# Side-chain recognition between a minibinder and PilT

The target was a *Thalassospira* protein annotated as twitching motility protein PilT, and the sequence used may represent a single domain of it.

Target sequence: MYLLDSDVIDELRKADTKQANDNVVSWANSVPTAGTFLSAITILELEIAILELEWQDEERGLIMRKWLDENVIPAFDGRVLPINEKVARTFARFHSRTRHSEGATLLAATALVHGLTVVTRNTDEFKQTGVPLCNPWDAPEEAPCNPDN

The site was a surface of helices and adjoining loops, offering basic side chains, a hydrophobic patch and exposed backbone. It was addressed by a minibinder of 63 residues.

Starting binder sequence: LTQAEFDEAYPLMKRVFLNFRKYNPGVSDEDIADHVAFVMFHDDADAARAARLLMEKLERDRQ

All structures and binding effects described here were predicted by computation, and none was measured in a laboratory.

At the outset, the binder's first helix lay along target residues K127 to P132 and reached L112, G115 and T117. Its second helix and the following loop covered the target's hydrophobic F94 and L112 and a basic stretch bearing K86, R89, R93 and R97. Each variant was made from the best design so far, called the working design, and compared with it.

## V16->A/H42->P

Carrying V16->A/H42->P, the binder was predicted to interact far more weakly than the starting design. Binder V16 had rested on target G130, while binder H42 had lain against K86, R89, T90 and R93, with hydrogen bonds from both side chain and backbone. The variant could not be placed reliably. Proline restricts the backbone and lacks an amide hydrogen, which may have disrupted the loop, but the smaller surface of alanine could also have contributed.

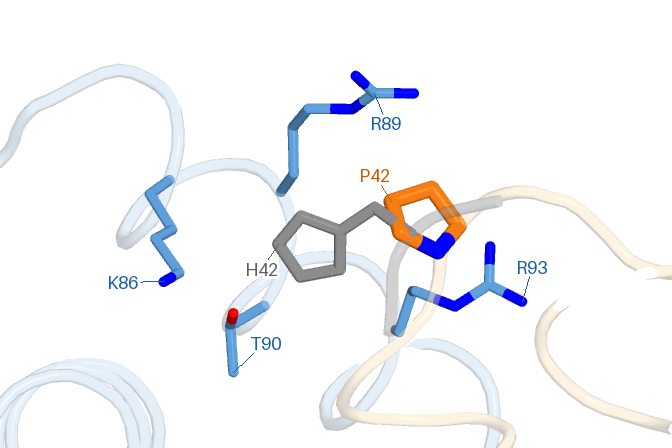
Binder edit H42->P beside target K86, R89, T90 and R93, with the old side chain in gray, the new one in orange and target residues in blue. In every panel, a dashed line is a polar contact in that particular model; the discussion ignores those that don't recur across predictions.

## V16->L

In the model, V16->L appeared to leave the binder worse at binding. Valine in the first helix had touched target G130, and no dependable arrangement emerged with leucine. Glycine lets a neighboring helix approach closely, so the longer side chain may have lacked room.

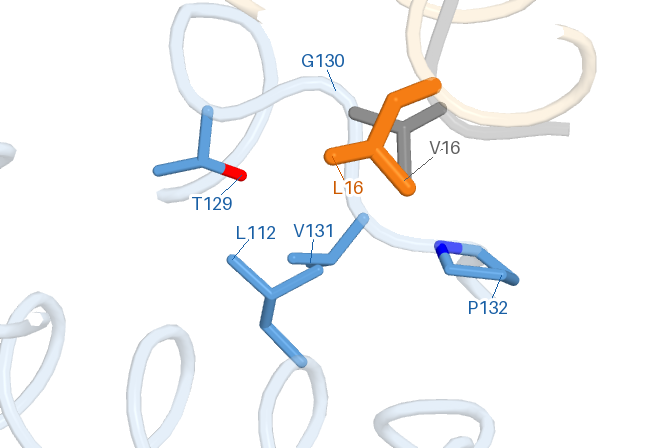
Binder edit V16->L with target L112 and T129 to P132.

## N24->Q/F38->A

The model suggested that N24->Q/F38->A severely hindered recognition. Binder N24, in the loop after the first helix, had hydrogen-bonded to the backbone of target K127, and F38, in the second helix, had lain against target R93 and R97. The new contacts were uncertain. A longer amide might have misaligned the hydrogen bond, and alanine would have covered little of the arginines, but the effects could not be separated.

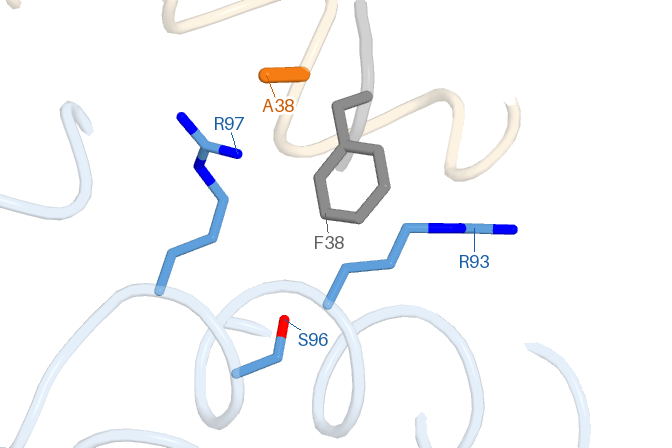
Binder edit F38->A with target R93, S96 and R97.

## N19->M

In this binder, N19->M sharply reduced predicted binding. The asparagine had sat in the first helix against target G130, and the variant yielded no trustworthy complex. Methionine is longer and a poor hydrogen-bond partner, plausibly a bad match for the exposed backbone of this target loop.

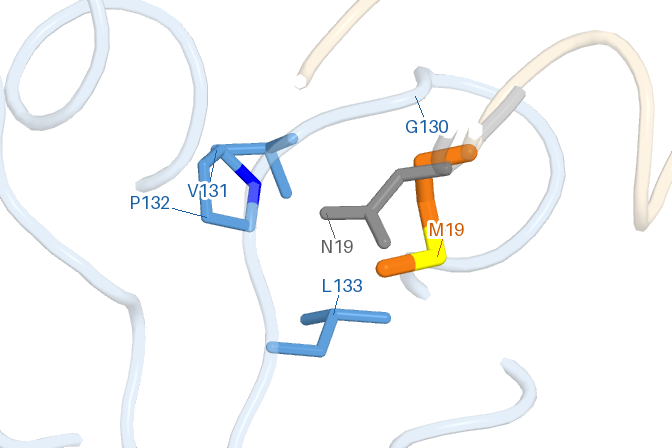
Binder edit N19->M beside target G130, V131, P132 and L133.

## N19->R/F20->L

For predicted binding, N19->R/F20->L was harmful. Both original binder residues had contacted target G130, and F20 had also reached Q128. The variant's position was unresolved, so crowding by arginine and loss of the flat aromatic surface remained only possible explanations.

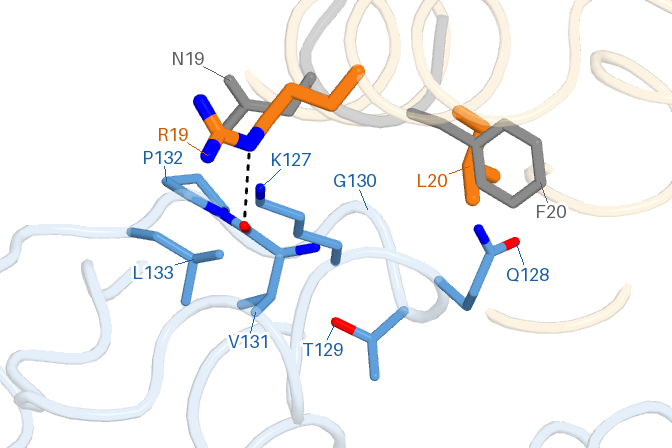
Binder edits N19->R/F20->L along target residues K127 to L133.

## F20->R

With F20->R, the binder formed a weaker modelled interaction than the working design. The arginine exchanged the ring's contacts with target Q128 and G130 for a hydrogen bond to the Q128 backbone and contact with T129. Binder N24 moved its hydrogen bond from target K127 to Q128, while binder R15 and H35 lost theirs to T117 and T129, respectively. The new polar contacts apparently did not repay these losses.

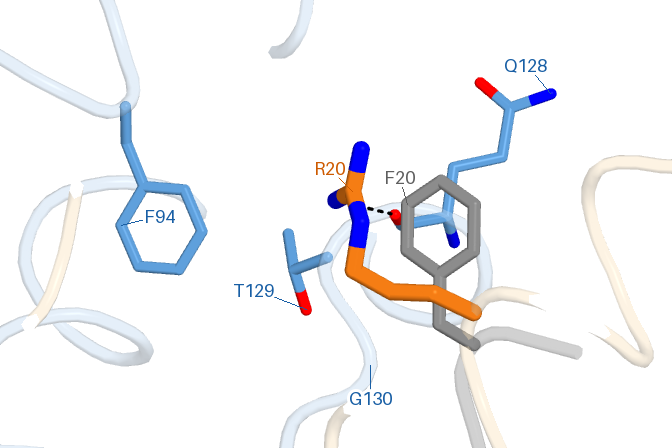
Binder edit F20->R with target F94, Q128, T129 and G130.

## F20->L/F38->Y

In the model, F20->L/F38->Y appeared to make the binder much worse at engaging the target. Binder F20 had covered target Q128 and G130, and F38 had covered R93 and R97, but their replacements could not be located with confidence. F20->L had now featured in two unfavorable variants, which cast suspicion on it without clearing the added hydroxyl of tyrosine.

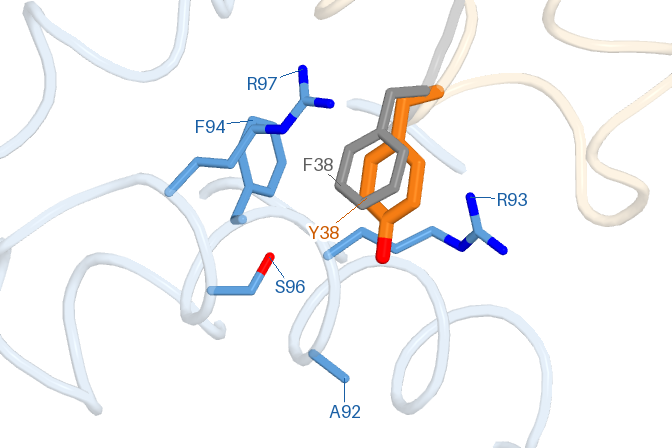
Binder edit F38->Y near target R93, F94, S96 and R97, with the variant laid onto the earlier design's pose.

## F38->I

The model suggested that F38->I had little effect on recognition. Isoleucine kept the backbone hydrogen bond to target R93 and the contact with R97, though it no longer nestled against R93. Binder H35 gained a hydrogen bond to R97. An aromatic ring therefore seemed dispensable here, at least when another sizable hydrophobic group replaced it. The starting sequence remained the working design.

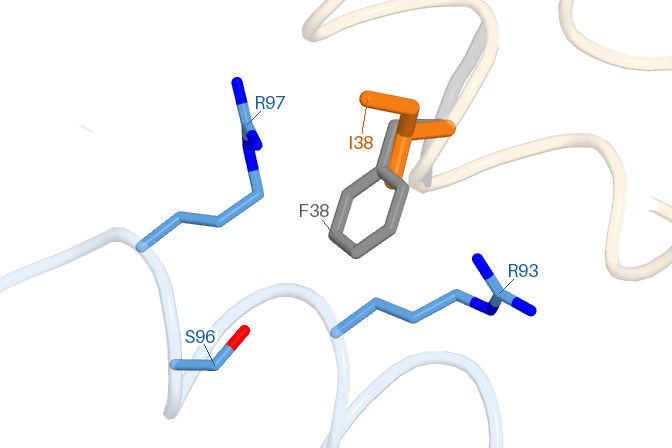
Binder edit F38->I with target R93, S96 and R97.

## L12->F

In this binder, L12->F boosted predicted binding. From the first helix, phenylalanine retained leucine's contacts with target L112 and G115 and extended to L116 and P132. The binder shifted, bringing its V16 against target L112 and Y23 against Q128, and moving F20 from Q128 to T129. Broader nonpolar contact may have outweighed the hydrogen bonds lost between binder R15 and target T117 and between binder N24 and target K127. This variant became the working design.

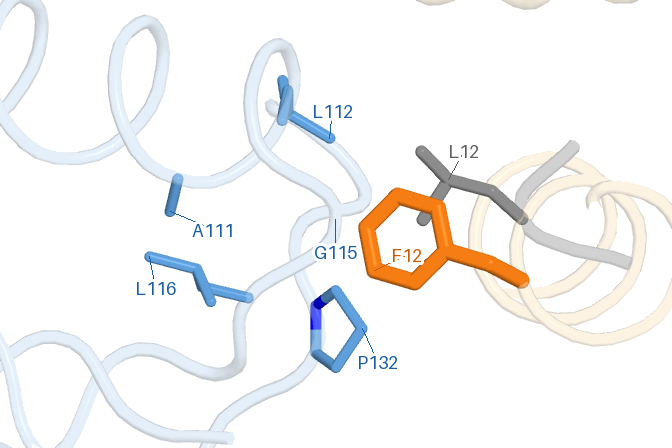
Binder edit L12->F with target A111, L112, G115, L116 and P132.

## D34->E/H42->F

For computed binding, D34->E/H42->F was very harmful. Binder position 34, in the second helix, made no lasting target contact with either acid. Binder H42 had only grazed target E85 and K86 in the shifted arrangement, whereas F42 lay against K86, R89 and R93 and made a backbone hydrogen bond to R93. Binder R15 and F38 recovered earlier contacts, while F20 and Y23 lost their recent ones. This mixed exchange did not explain so large a decline, and the variant was discarded.

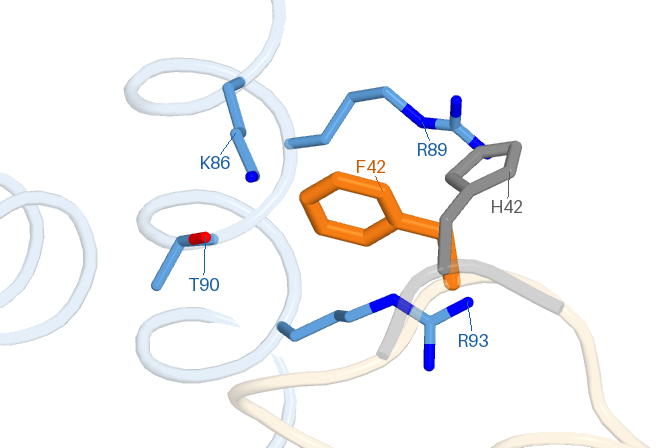
Binder edit H42->F with target K86, R89, T90 and R93, the old binder laid onto the new pose.

## N19->S/H42->F

Carrying N19->S/H42->F, the binder was predicted to interact more strongly than the working design. Binder N19 had touched target G130 and hydrogen-bonded to its backbone, whereas the shorter serine bonded to the backbone of V131. F42 again replaced a glancing contact with a seat against target K86, R89 and R93, whose long aliphatic stems can support an aromatic ring.

The binder shifted once more, restoring the bond from its R15 to target T117, returning F20 to Q128 and bringing Y23 against L133. A small polar residue may have suited the target loop, although neither edit was tested alone. Both joined F12 in the working design.

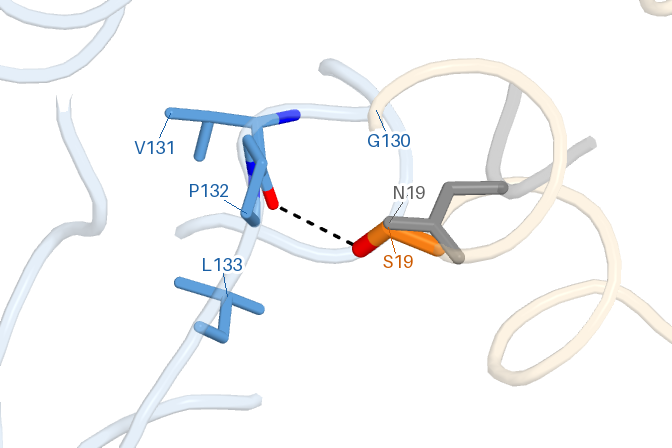
Binder edit N19->S beside target G130, V131, P132 and L133.

## R15->T/F42->L

In the model, R15->T/F42->L appeared to leave a poorer binder. Threonine in the first helix still touched target P132 but lacked arginine's hydrogen bond to T117. Leucine kept the backbone bond to target R93, yet leaned only on R89, where phenylalanine had also spanned K86 and R93. Binder M40 lost target L112 as well, and a new salt bridge from binder D44 to R93 apparently failed to compensate.

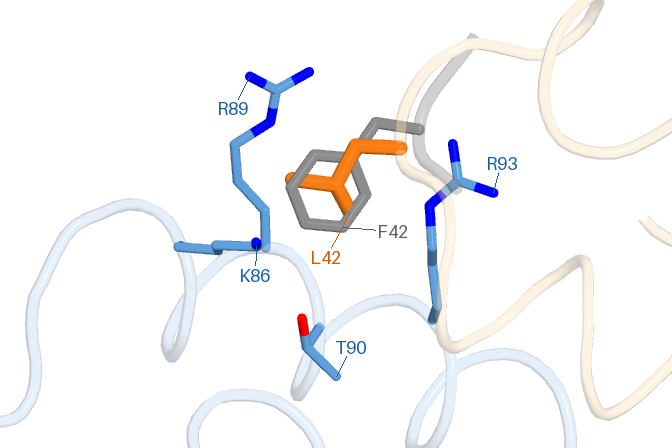
Binder edit F42->L with target K86, R89, T90 and R93.

## V39->T/F41->S

The model suggested that V39->T/F41->S greatly hindered recognition. Binder V39, in the second helix, had bridged target F94 and L112, while threonine touched only F94. In the following loop, S41 made a backbone hydrogen bond to target R93, which F41 had merely brushed, but binder F42 no longer rested against that arginine. A hydroxyl on the hydrophobic patch was a plausible cost, as was losing any support that F41 gave the loop.

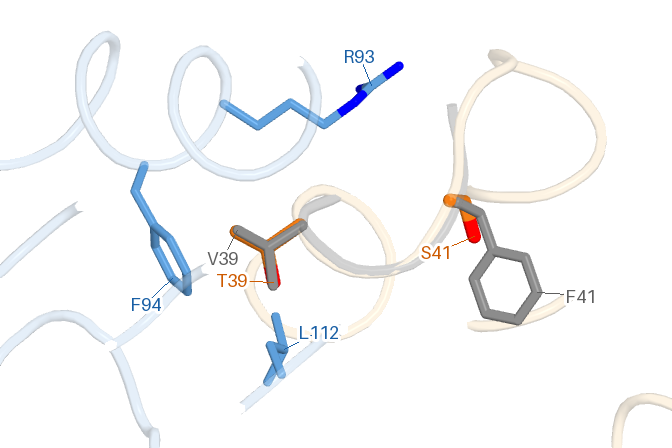
Binder edits V39->T/F41->S with target R93, F94 and L112.

## Y23->F/F38->D

In this binder, Y23->F/F38->D markedly reduced expected binding. Binder F23, in the first helix, preserved tyrosine's contacts with target K127 and L133. D38 formed a salt bridge with target R93 but gave up the ring's coverage of R93 and R97, and binder V39 and M40 both lost target L112. The contacts pointed toward the aspartate, suggesting that charge pairing was a poor substitute for nonpolar contact here, though Y23->F could not be excluded.

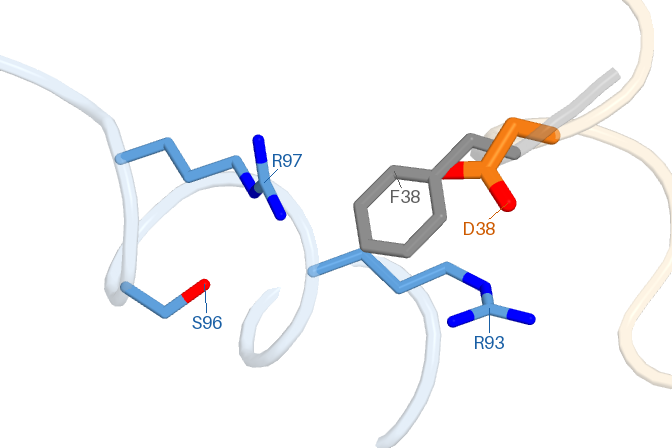
Binder edit F38->D with target R93, S96 and R97.

## D34->E

For predicted binding, D34->E alone was strongly detrimental. Binder D34 had only skimmed target R97, and glutamate made no persistent target contact. The contacts did not explain why one added methylene cost so much, and the working design was unchanged.

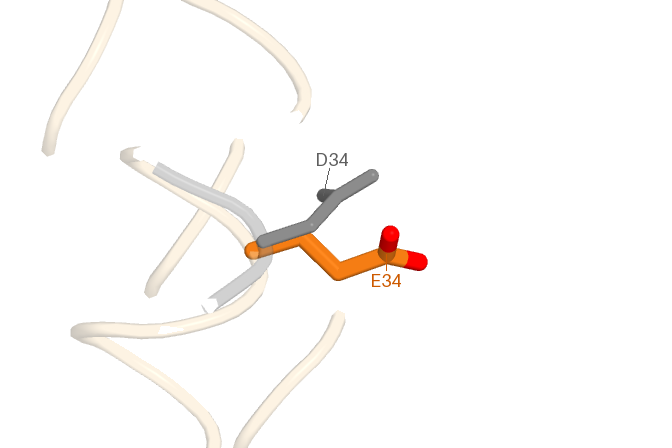
Binder edit D34->E, with the old binder laid onto the new pose and no target residue close enough to be drawn.

## F12->Q/D34->E

Carrying F12->Q/D34->E, the binder formed a stronger computed interaction than the working design. Glutamine surrendered the ring's contacts with target G115 and P132, but stayed against L112 and hydrogen-bonded to its backbone. Binder E34 now formed a salt bridge with target R97. Meanwhile, binder R15 lost target T117 and P132, and V16 lost L112.

Since D34->E alone had been unfavorable in the same background, the gain depended on F12->Q. Glutamine may have seated the binder so that E34 could reach R97, but whether it needed the glutamate was untested. Both edits were kept.

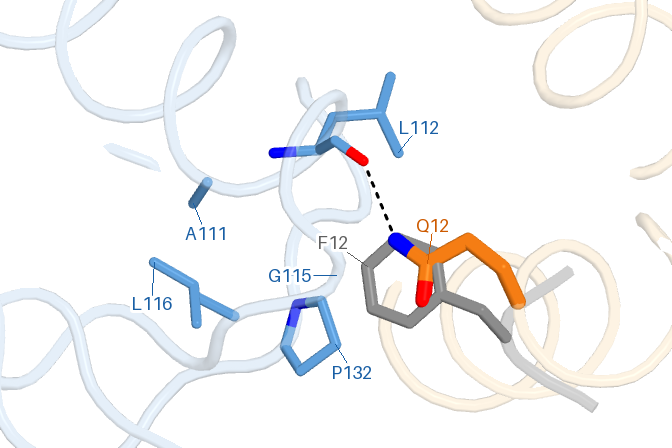
Binder edit F12->Q with target A111, L112, G115, L116 and P132.

## The final design: L12->Q/N19->S/D34->E/H42->F

This last variant was the best overall. Its interface was modelled with confidence, and its predicted binding was far better than that of the starting design.

Final binder sequence: LTQAEFDEAYPQMKRVFLSFRKYNPGVSDEDIAEHVAFVMFFDDADAARAARLLMEKLERDRQ

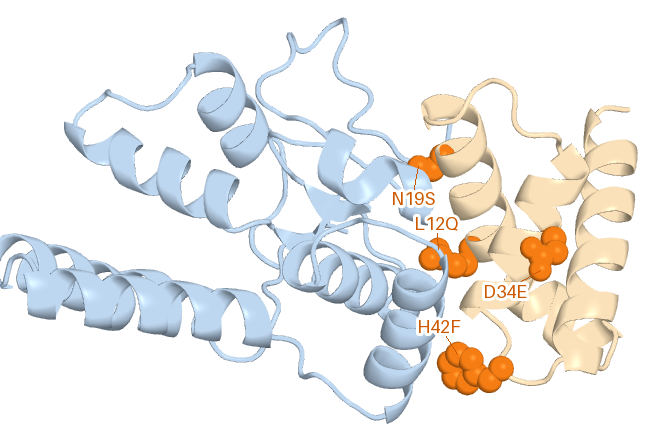
The whole final complex, with the target in pale blue, the binder in pale orange and side chains that differ from the start as orange spheres.

## What the target wanted from a binder

Along target K127 to L133, the predictions favored close fit and hydrogen bonds to backbone. The binder supplied a compact V16 over G130, a small polar S19 at V131, and aromatic F20 and Y23, with N24 and H35 bonding to K127 and T129. At binder position 12, beside target L112, phenylalanine was preferred to leucine, and a backbone-bonding glutamine did better still when accompanied by E34 paired with target R97.

Across the target's helices, the predictions favored mostly nonpolar side chains: binder V39 and M40 on the patch formed by F94 and L112, phenylalanine or isoleucine at 38 by the arginines, and, in company with S19, phenylalanine at 42 against K86, R89 and R93.

The clearest binder choices to avoid were leucine at 16, methionine at 19, arginine at 20 and glutamate at 34 without Q12. Paired edits also cautioned, less directly, against leucine at 20, alanine, tyrosine or aspartate at 38, polar residues at 39 and 41, and proline or leucine at 42. Despite the target's basic surface, an added salt bridge accompanied better predicted binding only when the second helix kept its hydrophobic contacts.